The target is a putative zinc-finger domain-containing protein from an Acidobacteriota bacterium.

Target sequence: MKSAIEHAPWQEAMDHSEAVRMQAAARYVLGELSPVLREEYEKHFFACAACAVDVQAVAAFVDNVREVLRHCASEKRRLRNF

Starting antibody Fv, numbered sequentially along each chain: VH: EVQLVESGGGLVQPGGSLRLSCAASGFTFDSPEMHWVRQAPGKGLEWVAVILIRYQQAAYADSVKGRFTISADTSKNTAYLQMNSLRAEDTAVYYCARNWNPFYRNMSYWGQGTLVTVSS VL: DIQMTQSPSSLSASVGDRVTITCRASQDIYLNLAWYQQKPGKAPKLLIYSAYRLESGVPSRFSGSGSGTDFTLTISSLQPEDFATYYCQQQLLARQTFGQGTKVEIK

Predicted complex (target, then binder):
Amino acid sequence: MKSAIEHAPWQEAMDHSEAVRMQAAARYVLGELSPVLREEYEKHFFACAACAVDVQAVAAFVDNVREVLRHCASEKRRLRNF
Amino acid sequence: EVQLVESGGGLVQPGGSLRLSCAASGFTFDSPEMHWVRQAPGKGLEWVAVILIRYQQAAYADSVKGRFTISADTSKNTAYLQMNSLRAEDTAVYYCARNWNPFYRNMSYWGQGTLVTVSS
Amino acid sequence: DIQMTQSPSSLSASVGDRVTITCRASQDIYLNLAWYQQKPGKAPKLLIYSAYRLESGVPSRFSGSGSGTDFTLTISSLQPEDFATYYCQQQLLARQTFGQGTKVEIK
């Protein structure tokens, strides 16, 4: 972890530029934010349209990947059942 | 199983107050938001308020700001809508609703609604 | 505030018809749009989110399309249980807004 934000306990509310720089949307969707950063990001995401776009785009990407992986796993299972 | 049950509706005179409750059961705290949406008789849906439950942060429709207050008691899995200075145009069925997935702002769970009638 | 405008306000159709309802946002909302169905005396039911994603348990005859400001809900073959009122909702801002609704009636 190279972000200084997680080590500043008196840090103010996260702004959008900081969120983008630390890739907060992707880390949020993947469950990779610390509890402190998740709280700060959820509060920011609540009020920030640009972060809402980012979160939904990442979530959609993750959901698409999971659907592809489920399909691939199902095909492997069918091919192995002889 | 997720359930949302509204209560506290009734008849009230203009200028009066009511408190609505939304009791939730069978859900996990994956989604932080809970909403109130109202529907006047014969009319469409109107969003009223949202609370970010874990942090008690809220936002309001302009039509109710300053008169309504949304809150939550996490120990009881219950959200509230305190409605003050009620007006005839506040007459509606009030629904509570929440999203299933915190990453999308859609309302996948709805209660059955509670009727508020503001009349002389 | 993001205003959502639906058209038509109502329509009449027969079982088996293809039905198209449109929704226009006053500004770019990207893919952040949901569609709801509501029957009289009932709470709204989510059909589609993120413009095109079908909610679990919703029949495949429902589909959504569009992005930016112009969105469409399509019912490919109308069934008796589809006579209802349909609402779009922008899901971008915490200050949510709904369209005025489109009532689908039996011809």
């Amino acid at each position: 972890m190279k972000s200084a934000i997680e080590h500043a306990p008196w840090q103010e509310a996260m702004d959008h530029s900081e969120a983008v720089r630390m890739q907060a949307a992707a880390r949020y969707v993947l469950g990779e934010l610390s509890p402190v950063l998740r709280e700060e990001y959820e509060k920011h995401f609540f009020a920030c349209a640009a972060c809402a776009v980012d979160v939904q785009a990442v979530a959609a990407f993750v959901d698409n990947v999971r659907e592809v992986l489920r399909h691939c796993a199902s095909e492997k299972r069918r091919l192995r059942n002889f | 199983e997720v359930q949302l049950v509204e209560s506290g509706g009734g008849l009230v005179q203009p200028g009066g107050s009511l408190r609505l409750s939304c009791a939730a059961s069978g859900f996990t705290f994956d989604s932080p938001e809970m909403h109130w949406v109202r529907q006047a008789p014969g009319k469409g849906l109107e969003w009223v308020a949202v609370i970010l439950i874990r942090y008690q942060q809220a936002a309001y429709a302009d039509s109710v700001k300053g008169r309504f207050t949304i809150s939550a008691d996490t120990s009881k899995n219950t959200a509230y809508l305190q409605m003050n200075s009620l007006r005839a145009e506040d007459t509606a069925v009030y629904y509570c609703a929440r999203n299933w997935n915190p990453f999308y702002r859609n309302m996948s769970y709805w209660g059955q609604g509670t009727l508020v009638t503001v009349s002389s | 505030d993001i205003q959502m405008t639906q058209s038509p306000s109502s329509l009449s159709a027969s079982v088996g018809d293809r039905v198209t309802i449109t929704c226009r946002a006053s500004q770019d909302i990207y893919l952040n749009l949901a569609w709801y169905q509501q029957k009289p005396g009932k709470a709204p039911k989510l059909l589609i989110y993120s413009a095109y994603r079908l909610e679990s348990g919703v029949p495949s005859r429902f589909s959504g399309s569009g992005s930016g400001t112009d969105f469409t809900l399509t019912i490919s073959s109308l069934q008796p249980e589809d006579f209802a009122t349909y609402y779009c909702q922008q899901q971008l801002l915490a200050r949510q807004t709904f369209g005025q609704g489109t009532k689908v009636e039996i011809k």

All structures and binding changes here are computed predictions, and none is confirmed by measurement.

## Candidate 1

The heavy chain takes P to Y at position 32, which has no steady target contact, and F to Y at position 103, whose ring rests against target Y28, V29, V55 and A59. Engineered into the starting design, the pair loosens predicted binding and is dropped. Heavy Y103 keeps those neighbors and hydrogen-bonds to the target V29 backbone, heavy Y32 makes no lasting contact, and heavy Y104 loses its packing against target Q56. Either replacement could be responsible.

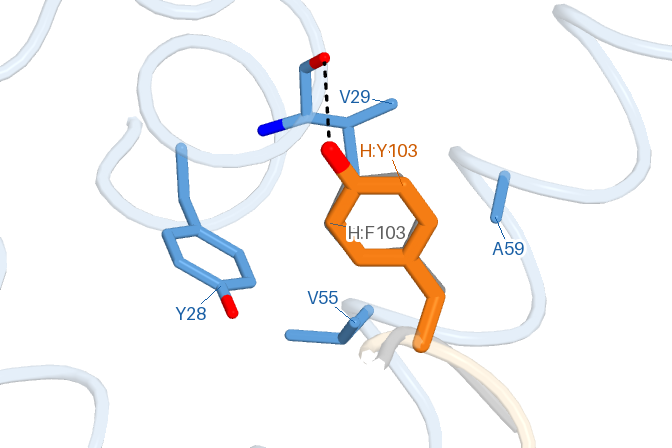
Heavy F to Y at position 103 is shown with target Y28, V29, V55 and A59, with the old side chain gray, the new one orange and the target blue. Each close-up shows one of several predicted models, with close polar atoms joined by dashes; the text follows the consensus of the predictions, so the two can differ.

## Candidate 2

The heavy chain takes L to Y at position 52, beside target K43 and F46, and F to K at position 103, on the Y28, V29, V55 and A59 patch. Put simply, the binder is predicted to stick far less tightly, and the pair is discarded. No reliable complex emerges. A charge on that hydrophobic patch may be costly, or tyrosine may crowd target F46.

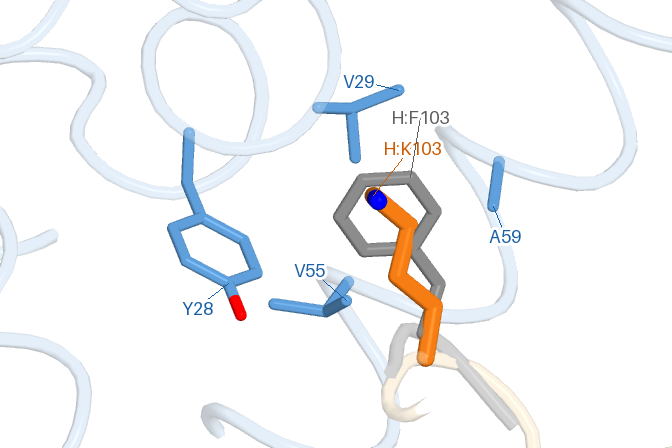
Heavy F to K at position 103 is shown with target Y28, V29, V55 and A59.

## Candidate 3

The replacements are heavy Y to F at position 104 and light Y to L at position 30. Heavy Y104 lies against target Q56 and A59 and hydrogen-bonds to D63 and the A60 backbone; light Y30 touches target V53. The pair seems strongly unfavorable to predicted binding and is dropped. The binder's placement becomes uncertain. Losing the heavy Y104 hydroxyl is a plausible cause, but the light replacement may contribute.

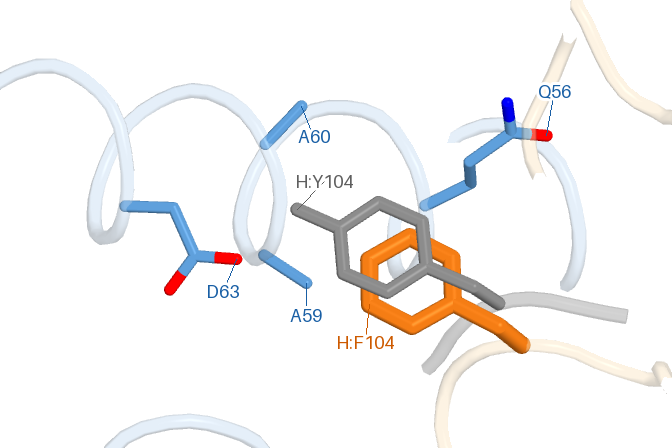
Heavy Y to F at position 104 is shown with target Q56, A59, A60 and D63.

## Candidate 4

The light chain takes Y to G at position 30, next to target V53, and N to H at position 32, which touches and hydrogen-bonds to target Q56. Evaluated computationally, the pair is called unfavorable and is set aside. Histidine keeps both Q56 interactions, while glycine leaves V53, so lost packing may explain the decline.

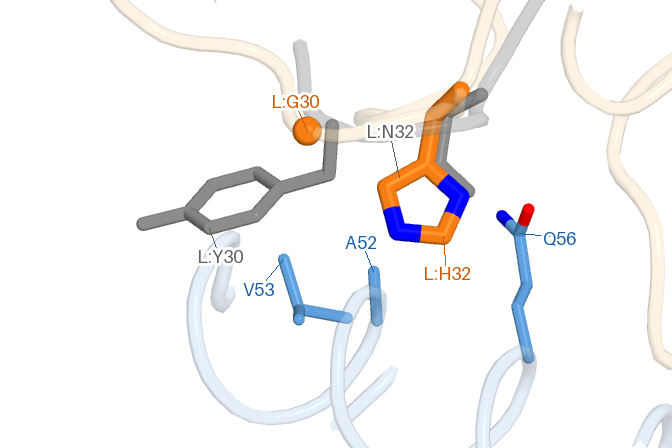
Light Y to G at position 30 and N to H at position 32 are shown with target A52, V53 and Q56.

## Candidate 5

Heavy F to Y at position 103, on the hydrophobic patch around target V29, is now tried alone. Predicted affinity turns out about unchanged, so phenylalanine stays. Tyrosine keeps the packing and bonds to the V29 backbone, perhaps only repaying the cost of taking its hydroxyl out of water. This points to heavy Y32, alone or in combination, as the liability in candidate 1.

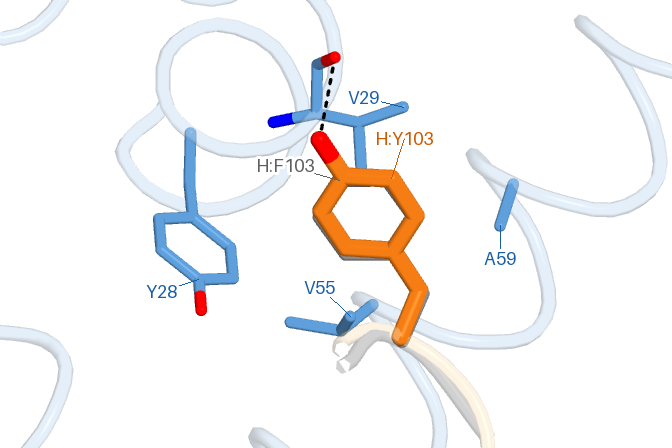
Heavy F to Y at position 103 is shown with target Y28, V29, V55 and A59.

## Candidate 6

The replacement is heavy R to F at position 105. The arginine leans on target F45 and hydrogen-bonds to the backbone of F45 and F46. Engineered into the running best, it greatly loosens predicted binding and is rejected. No dependable binding mode remains, probably because phenylalanine cannot donate hydrogen bonds to backbone carbonyls.

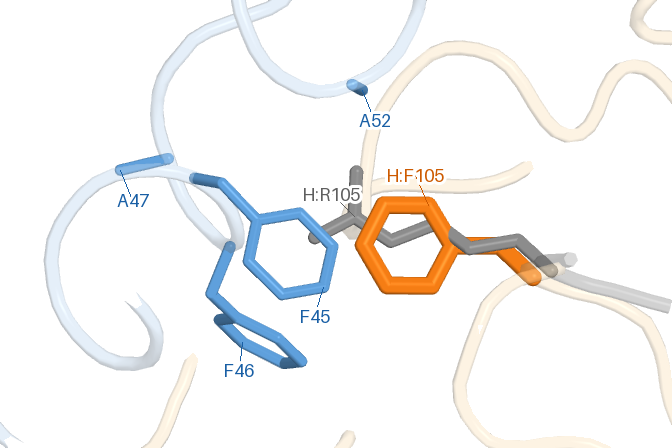
Heavy R to F at position 105 is shown with target F45, F46, A47 and A52.

## Candidate 7

The light chain takes N to M at position 32, the hydrogen-bond partner of target Q56, and Y to N at position 52, which grazes target N64. Put simply, the binder is predicted to stick more tightly, and this becomes the running best. Light M32 spreads over target A52, V53 and Q56, while light N52 has no steady contact. Light R53 loses its bond to the target A60 backbone, and light L93 leaves target A49. Broader nonpolar packing may outweigh these losses, though neither replacement is tested alone.

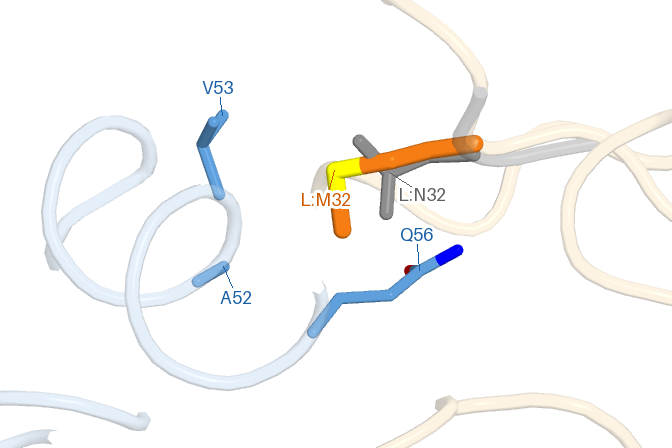
Light N to M at position 32 is shown with target A52, V53 and Q56.

## Candidate 8

Heavy F to Y at position 103, on the target V29 patch, joins light L to A at position 31, which only brushes target Q56. The pair seems inconsequential for predicted binding and is not kept. Tyrosine again bonds to the V29 backbone, and alanine still brushes Q56, suggesting that the leucine contributes little.

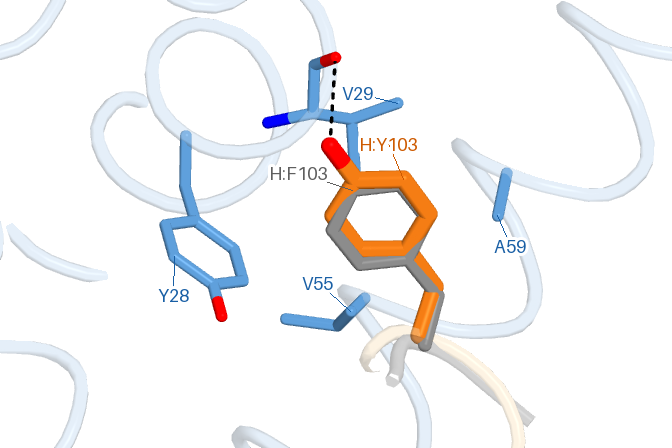
Heavy F to Y at position 103 is shown with target Y28, V29, V55 and A59.

## Candidate 9

The replacements are heavy Q to M at position 57, against target K43 and F46, and light R to L at position 53, which hydrogen-bonds to target N64. The computed call is strongly unfavorable, and both are dropped. The model finds no convincing arrangement. Each removes a polar group from the interface, and either loss could matter.

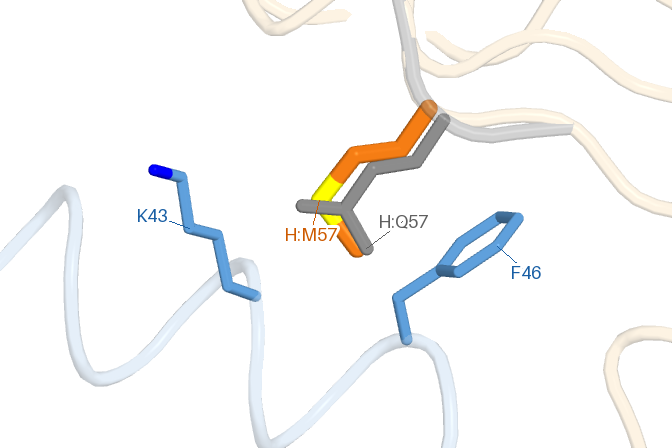
Heavy Q to M at position 57 is shown with target K43 and F46.

## Candidate 10

Heavy S to H at position 31 replaces a residue just within reach of target R38 and E42. Predicted affinity turns out much the same, so serine stays. Histidine touches and hydrogen-bonds to E42, and heavy D30 gains a salt bridge to R38. These contacts may add little because water competes for them.

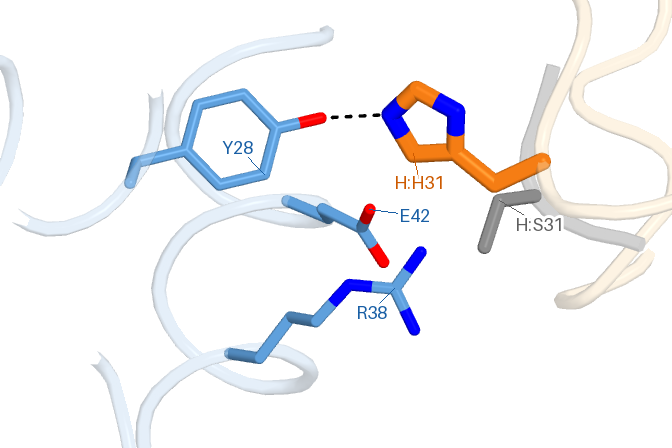
Heavy S to H at position 31 is shown with target Y28, R38 and E42.

## Candidate 11

Light A to T at position 94 alters a residue resting on target F46. Engineered into the running best, it tightens predicted binding and is carried forward. Threonine keeps that packing and adds a hydrogen bond to the F46 backbone, the likely source of the gain. Heavy R105 gains packing against target A52, while heavy E33 eases off target F46 and heavy Y104 loses a bond to the target A59 backbone.

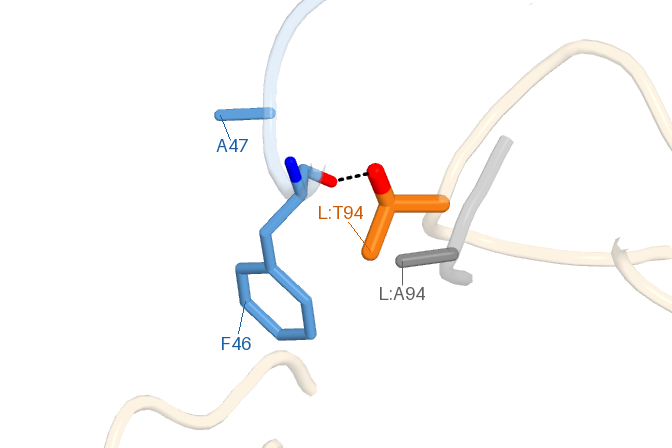
Light A to T at position 94 is shown with target F46 and A47.

## Candidate 12

The heavy chain takes L to N at position 52, against target F46, and A to T at position 58, at the fringe of the same residue. Put simply, the binder is expected to stick more tightly, and both enter the running best. Their own contacts are unchanged, but heavy Q57 gains a hydrogen bond to the target K43 backbone. The loop may settle more favorably, through either replacement or both.

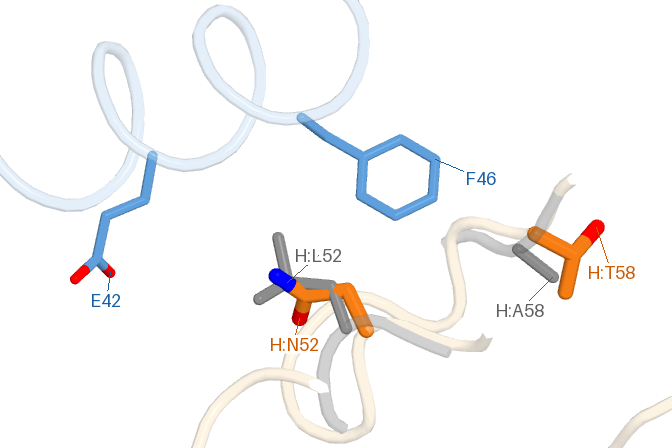
Heavy L to N at position 52 and A to T at position 58 are shown with target E42 and F46.

## Candidate 13

Heavy F to Y at position 103, on the target V29 patch, accompanies light Y to N at position 30, beside target V53. The pair seems to leave predicted binding about level and is not adopted. Both keep their packing, this time without the V29 hydrogen bond. Light position 30 apparently does not require a ring here.

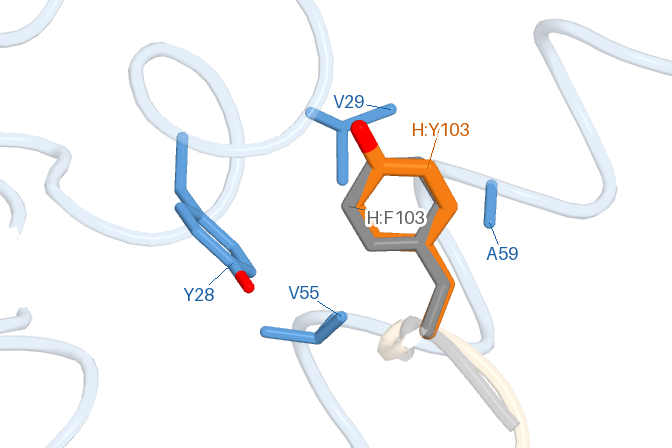
Heavy F to Y at position 103 is shown with target Y28, V29, V55 and A59.

## Candidate 14

The heavy chain takes F to Y at position 103, on the same patch, and N to A at position 106, which has no stable target contact. The computed call is neutral, and the running best stands. Tyrosine bonds to the target V29 backbone, alanine makes no steady contact, and heavy R105 slips off target A52. The asparagine appears dispensable.

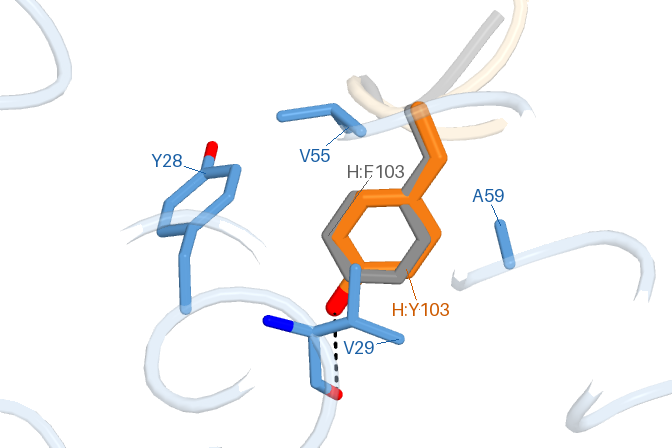
Heavy F to Y at position 103 is shown with target Y28, V29, V55 and A59.

## Candidate 15

The heavy chain takes E to L at position 33, now only skimming target F46, and F to Y at position 103, on the target V29 patch. Predicted affinity turns out about unchanged, and neither is kept. Leucine packs against F46 and tyrosine bonds to the V29 backbone, but light R53 loses a salt bridge to target E67. Gains and losses may cancel.

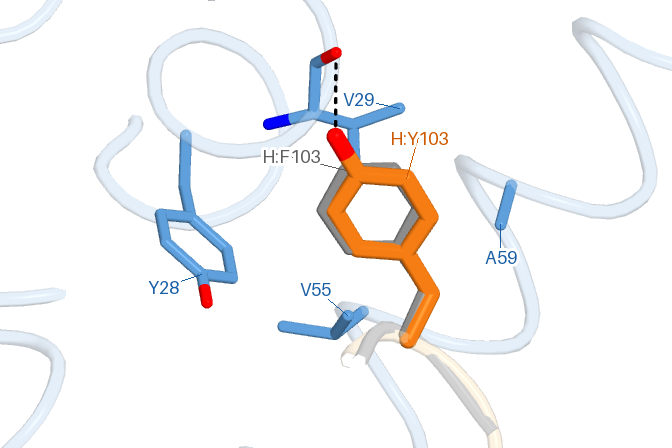
Heavy F to Y at position 103 is shown with target Y28, V29, V55 and A59.

## Candidate 16

Light Q to N at position 91 shortens a side chain that hydrogen-bonds to target Q56. Engineered into the running best, it roughly preserves predicted binding, and glutamine stays. Asparagine hardly reaches Q56, but the light L31 backbone bonds to it instead and heavy R105 packs against target F45, possibly compensating.

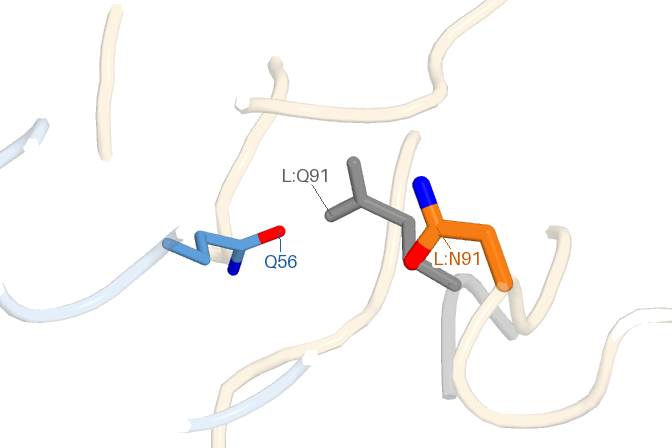
Light Q to N at position 91 is shown with target Q56.

## Candidate 17

The replacements are heavy Y to L at position 55 and light S to P at position 50. The tyrosine lies along target E39, E42 and K43 and hydrogen-bonds to E42; the serine bonds to target Q56. Put simply, the binder is predicted to stick much less tightly, and the pair is dropped. Leucine keeps the packing, but both hydrogen bonds vanish, along with the heavy R105 contact with target A52 and the light R53 salt bridge to target E67. Lost polar contacts probably matter, and proline may also distort its loop.

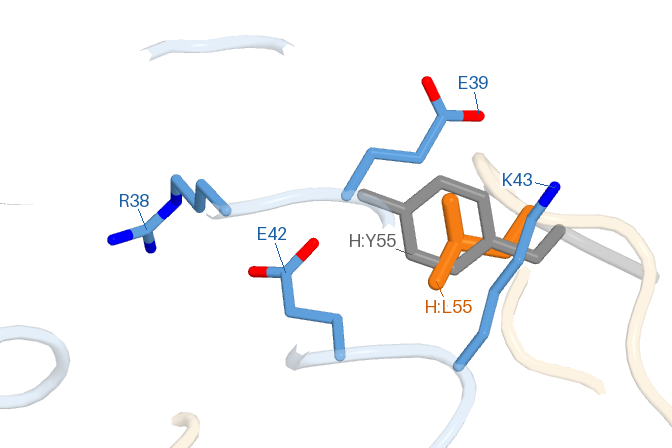
Heavy Y to L at position 55 is shown with target R38, E39, E42 and K43.

## The final design

Candidate 12 is the overall best, carrying heavy N52 and T58 and light M32, N52 and T94. It is predicted to bind far better than the start, with moderate confidence in the modelled interface.

Final sequence: VH: EVQLVESGGGLVQPGGSLRLSCAASGFTFDSPEMHWVRQAPGKGLEWVAVINIRYQQTAYADSVKGRFTISADTSKNTAYLQMNSLRAEDTAVYYCARNWNPFYRNMSYWGQGTLVTVSS VL: DIQMTQSPSSLSASVGDRVTITCRASQDIYLMLAWYQQKPGKAPKLLIYSANRLESGVPSRFSGSGSGTDFTLTISSLQPEDFATYYCQQQLLTRQTFGQGTKVEIK

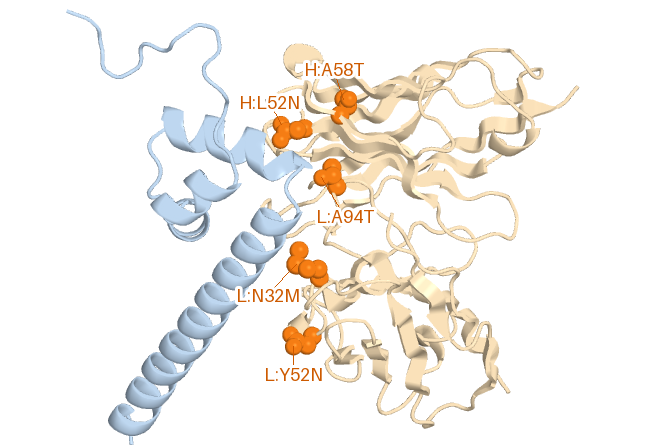
The whole final complex shows the target in pale blue, the binder in pale orange and side chains that differ from the start as orange spheres.

## What the target wants

The predictions favor both packing and backbone hydrogen bonds around target F46. Heavy R105 and light T94 supply the bonds, the clearest single-replacement lessons, while heavy V50, N52 and Q57 flank the ring. The target patch of Y28, V29, V55 and A59 suits an aromatic at heavy 103, with F and Y about equal. Target A52, V53 and Q56 appear to suit a flexible nonpolar side chain such as light M32.

On evidence from paired replacements, the predictions also favor keeping polar partners: heavy Y55 for target E42, heavy Y104 for target A60 and D63, light S50 for target Q56, and light R53 for target N64 and E67. They disfavor phenylalanine at heavy 105 and, less certainly, lysine at heavy 103, tyrosine at heavy 32 or 52, glycine at light 30 and proline at light 50. Extra contacts, such as those from histidine at heavy 31, do not by themselves ensure a predicted gain.